# Fitting a nanobody to the strands of CheW

The nanobody covers a surface of the Lentibacillus chemotaxis protein CheW built largely from strands, where hydrophobic side chains lie among charged residues and accessible backbone. Every structure and binding effect described here comes from a computer model's assessment of the interface, not from measurement.

Target sequence: MDEMIKVIVCQLDNQTYGVDVQHVLSIEEMTSLTPVPKASEFIKGILYLRGDMIPVIDLKERLEIRGQKNASTQRIVIVMLDDVQAGFIVDAATDVIDIETSTIEEAPELLGSIDKTFIQGVAKRENDILILLDLVKVLNFEETNEVKQLEEDLSEAQETN

Starting nanobody: QVQLVESGGGSAQPGGSLRLSCAVSGSISSLINVGWFRQAPGKQRELVARILEDPDVINYADSVKGRFTISRDNGWNTVYLQSNSLKPEDSAVYYCNVFEFSAEELLFLAYWGQGTQVTVSS

Numbering runs sequentially along each chain, without an antibody scheme. Substitutions are always in the nanobody, whose binding loops are CDR1, CDR2 and CDR3. Each candidate is made from and compared with the incumbent, the best design so far.

## Candidate 1

What happens on changing Ser30 to Glu in CDR1 and Glu53 to Ser in CDR2, when Ser30 has no steady contact and Glu53 only grazes target Lys6?

The candidate ranks higher and becomes the incumbent. Glu30 brushes target Val96, and the Ser53 backbone hydrogen-bonds to target Lys6. Either substitution could be responsible.

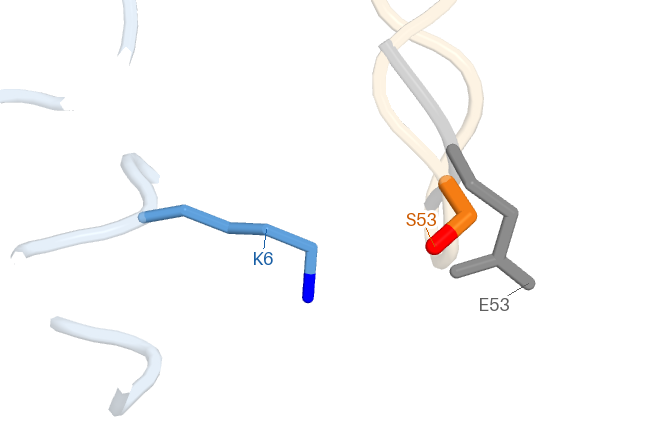
Glu53 to Ser beside target Lys6, with the old side chain gray, the new one orange and the target blue. Here and below, any dashes link polar atoms that lie close in one sampled model; the text goes by what most predictions agree on, which may be fewer bonds.

## Candidate 2

How do Leu31 to Phe, Arg50 to Tyr and Ala110 to Lys fare? Leu31 has no steady contact, CDR2's Arg50 hydrogen-bonds to the backbone of target Gln22 and Val24, and Ala110 skims target Ser26.

They rank far lower, with no reliably predicted complex. Tyrosine probably cannot reproduce arginine's hydrogen bonding, though the other substitutions may contribute.

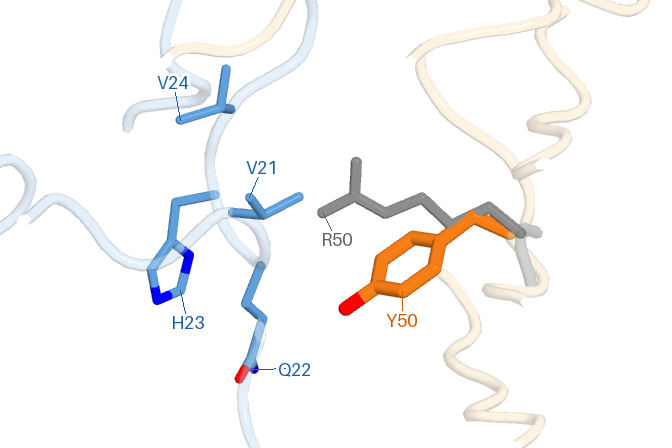
Arg50 to Tyr, overlaid on the earlier pose, near target Val21, Gln22, His23 and Val24.

## Candidate 3

Pro55 rests on target Met4, Asn59 grazes target Gln22, and CDR3's Phe99 lies against target Ser26 and Ile27. What follows from Pro55 to Leu, Asn59 to Leu and Phe99 to Tyr?

The combination is expected to hurt greatly. The model cannot place the nanobody with confidence, leaving no contacts to interpret.

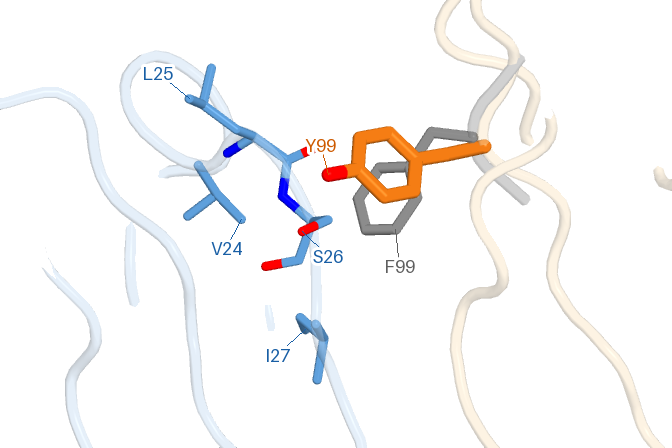
Phe99 to Tyr, overlaid on the earlier pose, beside target Val24 through Ile27.

## Candidate 4

What does Pro55 to Glu do alone, where CDR2 meets target Met4?

It ranks lower. Glu55 finds no steady partner, and losing the proline's packing may outweigh a new salt bridge between nanobody Lys43 and target Glu159.

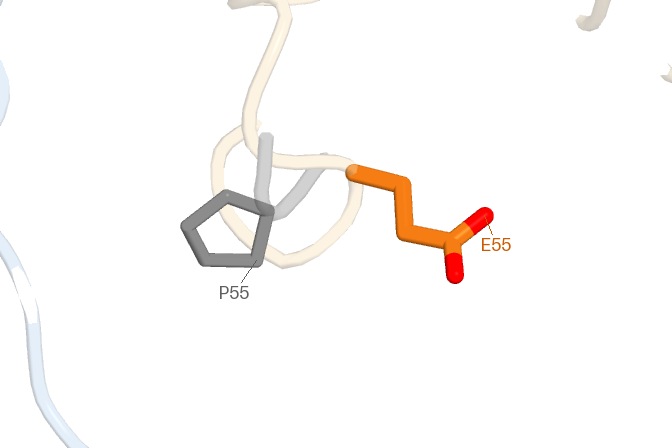
Pro55 to Glu, with the old nanobody overlaid on the new pose.

## Candidate 5

Nanobody Arg50 bonds to target backbone, Phe99 covers target Ser26 and Ile27, and Phe108 contacts target Ile8, Ile27 and Ala93. What comes of Arg50 to Gln, Phe99 to Ser and Phe108 to Trp?

This candidate ranks far lower and yields no trustworthy binding arrangement. A shorter hydrogen-bond donor, a missing ring and a bulkier ring could each disturb the fit.

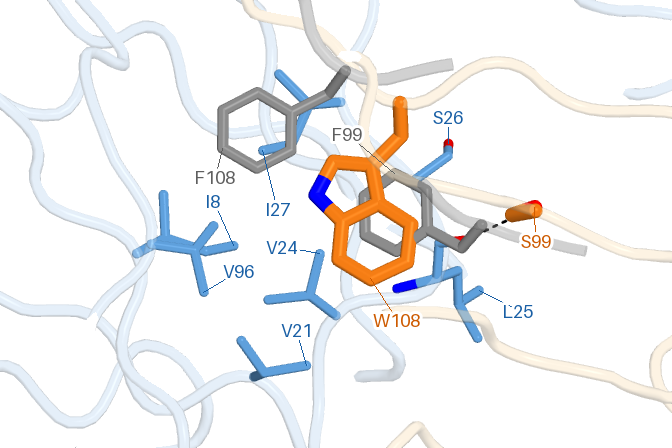
Phe108 to Trp and Phe99 to Ser near target Ile8, Ser26 and Ile27.

## Candidate 6

How does Phe99 to Tyr behave by itself, against target Ser26 and Ile27?

It is expected to hurt severely, again leaving the complex uncertain. Tyrosine adds only a hydroxyl, so the site probably lacks room or a partner for that group. This substitution alone could account for candidate 3.

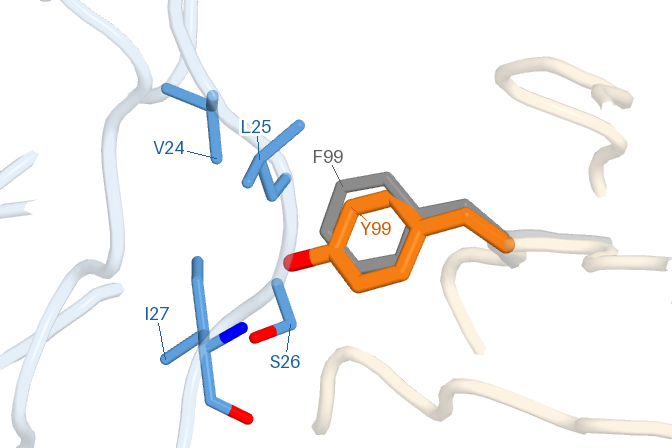
Phe99 to Tyr beside target Val24 through Ile27.

## Candidate 7

In CDR1, Ile32 touches target Val21 and Val96. Does moving a methyl branch, with Ile32 to Leu, matter?

It ranks higher and is carried forward. Leu32 keeps only the Val96 contact, but Glu30 gains a salt bridge to target Lys6, Leu52 meets target Gln22, and Phe99 reaches target Val24. The new shape may let neighboring loops settle more closely.

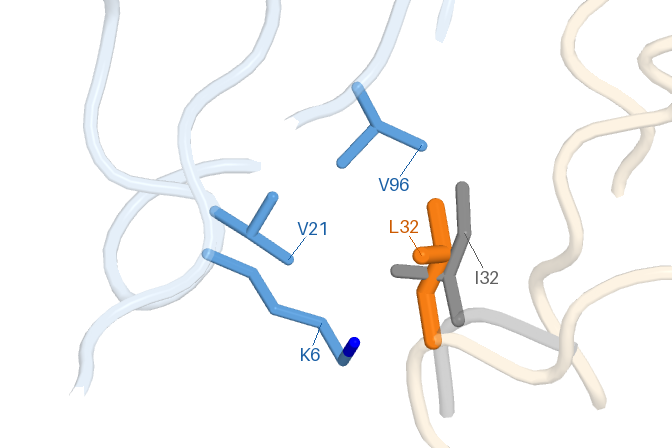
Ile32 to Leu among target Lys6, Val21 and Val96.

## Candidate 8

What about Asp54 to Ile, at a CDR2 position that only brushes target Lys6?

This is expected to help, and it joins the incumbent. Ile54 lies along target Met4, Ile5 and Lys6, while Glu30 and Leu32 also pack against that lysine. A hydrophobic side chain plausibly suits this stretch, since even lysine offers a long nonpolar stem.

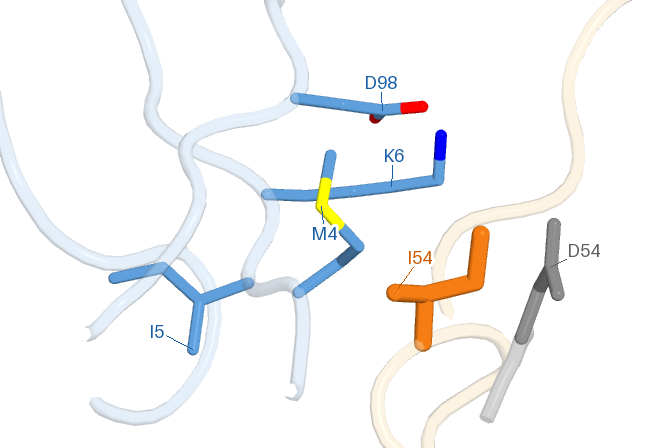
Asp54 to Ile near target Met4, Ile5, Lys6 and Asp98.

## Candidate 9

In CDR3, Phe101 spans target Thr94, Asp95 and Val96, and Phe108 covers target Ile8, Ile27, Ala93 and Val96. What is the effect of Phe101 to Asp with Phe108 to Arg?

The pair ranks far lower. Asp101 retains only target Val96, and Arg108 just reaches target Ile27. Charged groups are probably poor replacements for rings on this largely nonpolar patch.

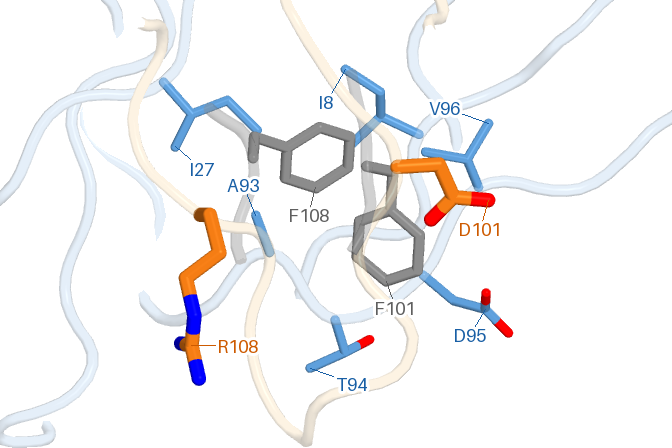
Phe108 to Arg and Phe101 to Asp near target Ile8, Ile27 and Ala93 through Val96.

## Candidate 10

Glu30 pairs with target Lys6 near the like-charged target Asp98, Leu31 grazes that lysine, and Phe101 covers target Thr94 through Val96. Where do Glu30 to Ser, Leu31 to Phe and Phe101 to Tyr lead?

They are expected to hurt. Tyr101 keeps its packing and adds hydrogen bonds to target Thr94 and Asp95, but Ser30 and Phe31 make no lasting contact. The lost salt bridge may cost more than those bonds return.

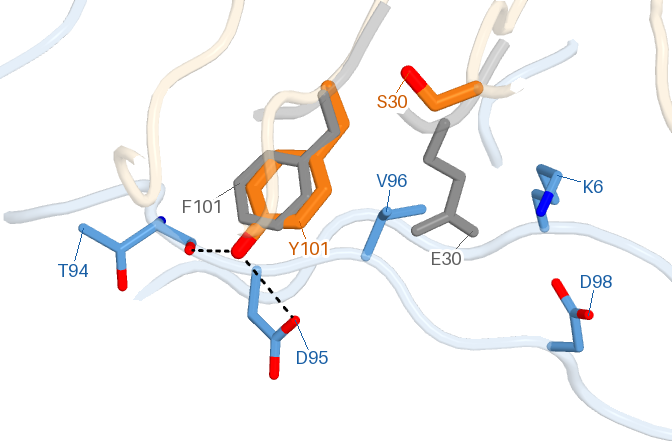
Phe101 to Tyr and Glu30 to Ser with target Lys6, Thr94 through Val96 and Asp98.

## Candidate 11

What happens with Val57 to Lys, Ala103 to Pro and Leu106 to Pro, when only Leu106 makes even light contact, at target Ala93 and Thr94?

The set ranks higher and becomes the incumbent. Lys57 hydrogen-bonds to target Gln22, Pro106 rests on target Thr94, and Pro103 has no steady partner. The new contacts or a stiffer CDR3 could explain the gain.

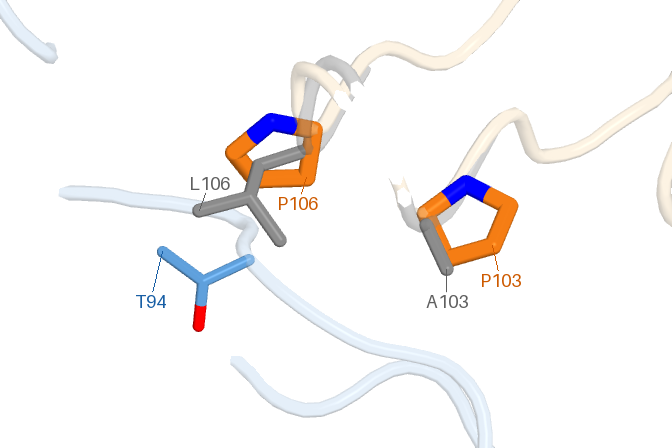
Leu106 to Pro and Ala103 to Pro, with target Thr94.

## Candidate 12

Pro55 now sits against target Glu3 and Ile5. How does Pro55 to Glu fare in this setting?

It ranks about level, so the incumbent stays. Glu55 contacts target Glu3 and Met4, and both it and Lys57 bond to the Met4 backbone. These gains may be offset as Lys57 leaves target Gln22 and Glu30 loses packing. The contrast with candidate 4 suggests that the surrounding residues matter.

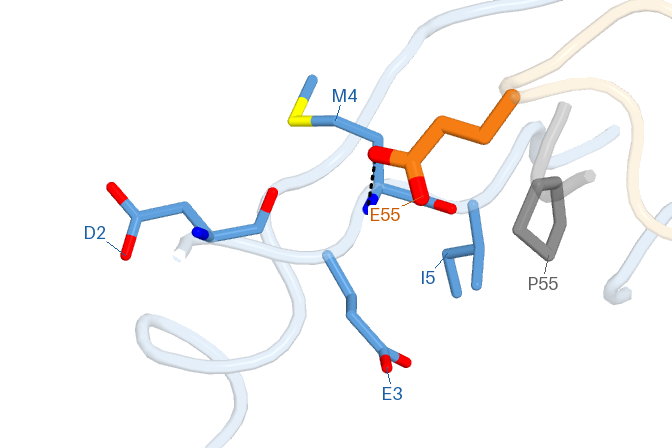
Pro55 to Glu beside target Asp2 through Ile5.

## Candidate 13

Ile54 lines target Met4 through Lys6, while Phe108 occupies the patch around target Ile8 and Ile27. What do Ile54 to Val and Phe108 to Arg bring?

The candidate ranks far lower. Val54 keeps the same partners, whereas Arg108 has no steady contact, making the lost ring the likelier cause.

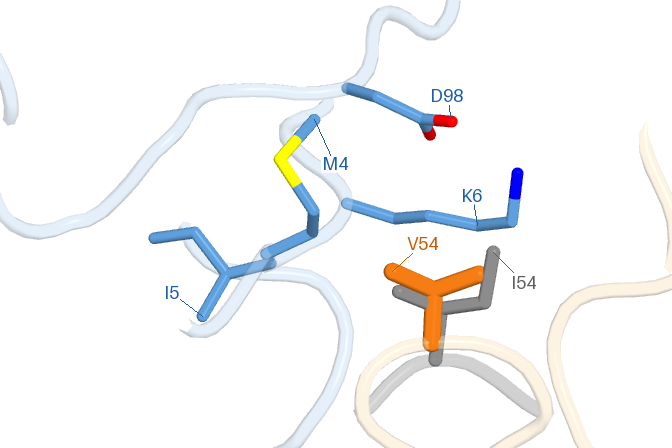
Ile54 to Val near target Met4, Ile5, Lys6 and Asp98.

## Candidate 14

How about Leu31 to Glu, Arg50 to Tyr and Pro55 to His? Leu31 skims target Lys6, nanobody Arg50 bonds to target Gln22 and Val24, and Pro55 touches target Glu3 and Ile5.

Together they are expected to hurt greatly, and no dependable complex emerges. As in candidates 2 and 5, losing the arginine is a plausible but unisolated cause.

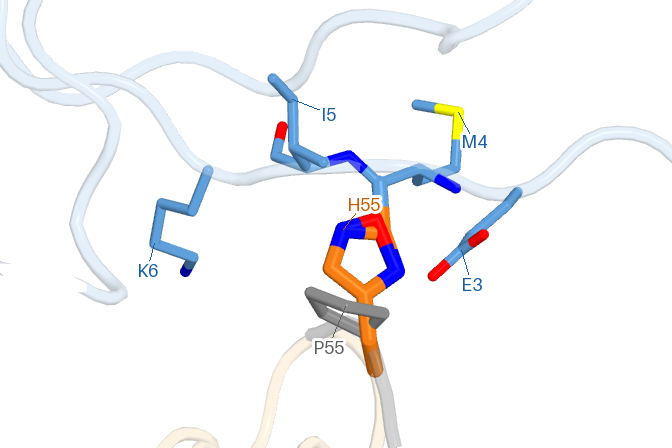
Pro55 to His beside target Glu3 through Lys6.

## Candidate 15

Asn33 grazes target Val21 and Val24, Pro55 meets target Glu3 and Ile5, and Leu107 has no steady contact. What results from Asn33 to Ala, Pro55 to Glu and Leu107 to Glu?

This ranks higher, and all three are kept. Glu55 engages target Glu3 and Met4, Lys57 forms a salt bridge to target Glu3, and nanobody Arg50 adds a bond to the backbone of target Val21. Ala33 and Glu107 lack steady contacts, yet Glu55 alone is neutral in candidate 12, so one or both probably contribute indirectly.

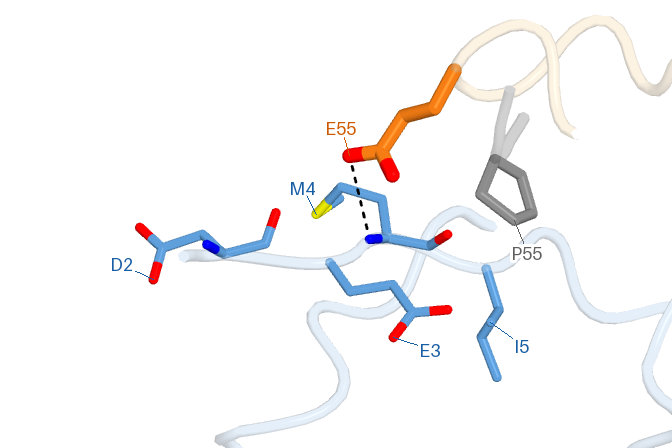
Pro55 to Glu with target Asp2, Glu3, Met4 and Ile5.

## Candidate 16

Ile54 and Glu55 together cover target Glu3 through Lys6, and Phe101 covers target Thr94 through Val96. What follows from Ile54 to Ser, Glu55 to Asp and Phe101 to Leu?

The result ranks far lower. Ser54 keeps only target Lys6, Asp55 sits near the like charge of target Glu3, and Leu101 loses target Thr94. Reduced packing and repulsion may both contribute.

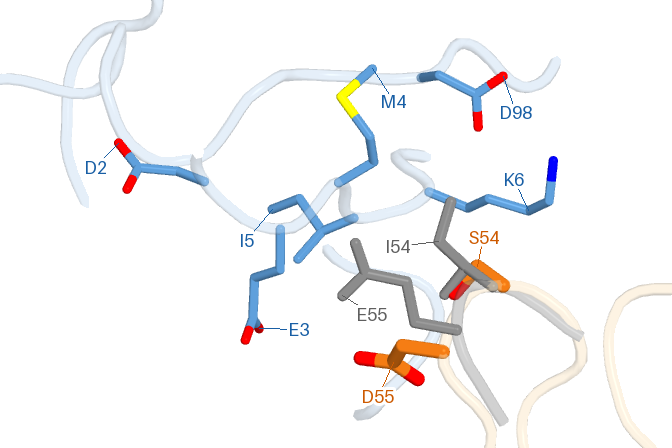
Ile54 to Ser and Glu55 to Asp near target Asp2 through Lys6 and Asp98.

## Candidate 17

What does Glu55 to Gly do, given that Glu55 touches target Glu3 and bonds to the backbone of target Met4?

It is expected to make little difference and is not adopted. Gly55 has no steady contact, and Lys57 loses its own bond to target Met4, suggesting that these interactions add little net benefit.

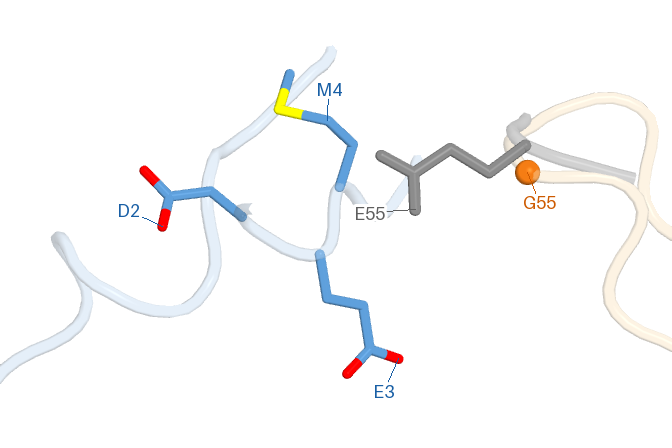
Glu55 to Gly beside target Asp2, Glu3 and Met4.

## Candidate 18

Lys57 forms a salt bridge with target Glu3 and bonds to the backbone of target Met4. How does Lys57 to Met compare?

It ranks about the same, leaving the incumbent in place. Met57 leans on target Gln22 instead, perhaps compensating for the lost polar contacts.

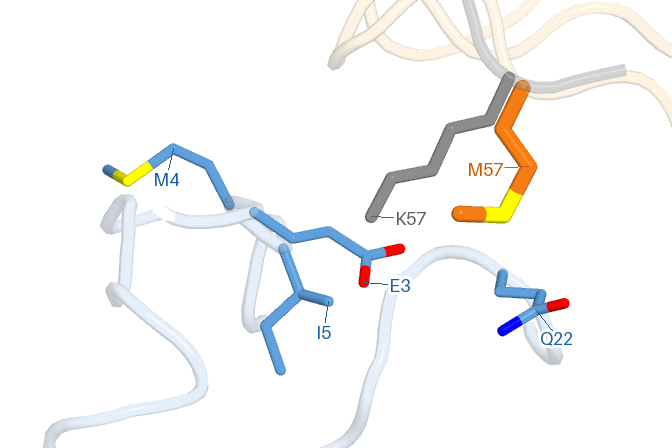
Lys57 to Met near target Glu3, Met4, Ile5 and Gln22.

## What CheW wants from a binder

Candidate 15 is the best overall, ranking far higher than the start, with a confidently predicted interface.

Its sequence: QVQLVESGGGSAQPGGSLRLSCAVSGSISELLAVGWFRQAPGKQRELVARILSIEDKINYADSVKGRFTISRDNGWNTVYLQSNSLKPEDSAVYYCNVFEFSPEEPEFLAYWGQGTQVTVSS

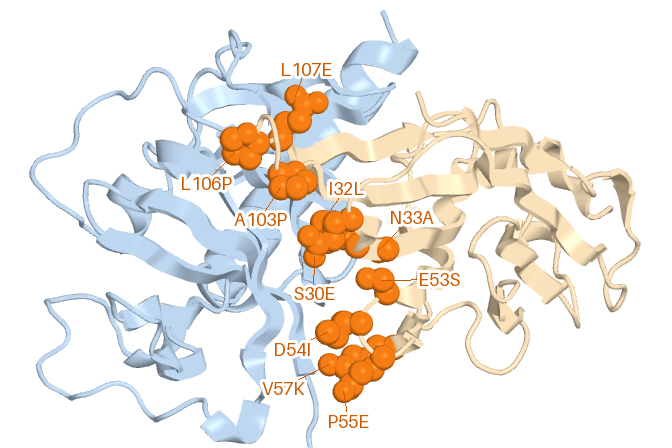
The final complex, with the target pale blue, the nanobody pale orange and side chains that differ from the start as orange spheres.

The predictions favor phenylalanines at nanobody positions 99, 101 and 108, covering the target patch around Ile8, Val24, Ile27 and Ala93 through Val96. They also favor nanobody Arg50, which donates hydrogen bonds to target backbone. Of these positions, only 99 is tested alone. Framework contacts, such as Phe37 on target Leu25 and Gln39 with target Asp52, persist but are never varied.

Around that core, the clearest predicted gains come from Leu32 against target Val96 and hydrophobic Ile54 along target Met4 through Lys6. Glu30, paired with target Lys6, and Pro106, on target Thr94, arrive in favorable combinations. Positions 55 and 57 appear more tolerant in the final setting.

The predictions argue against tyrosine at 99 and, with less certainty about individual causes, against replacing the nanobody's Arg50 or putting charges at 101 and 108.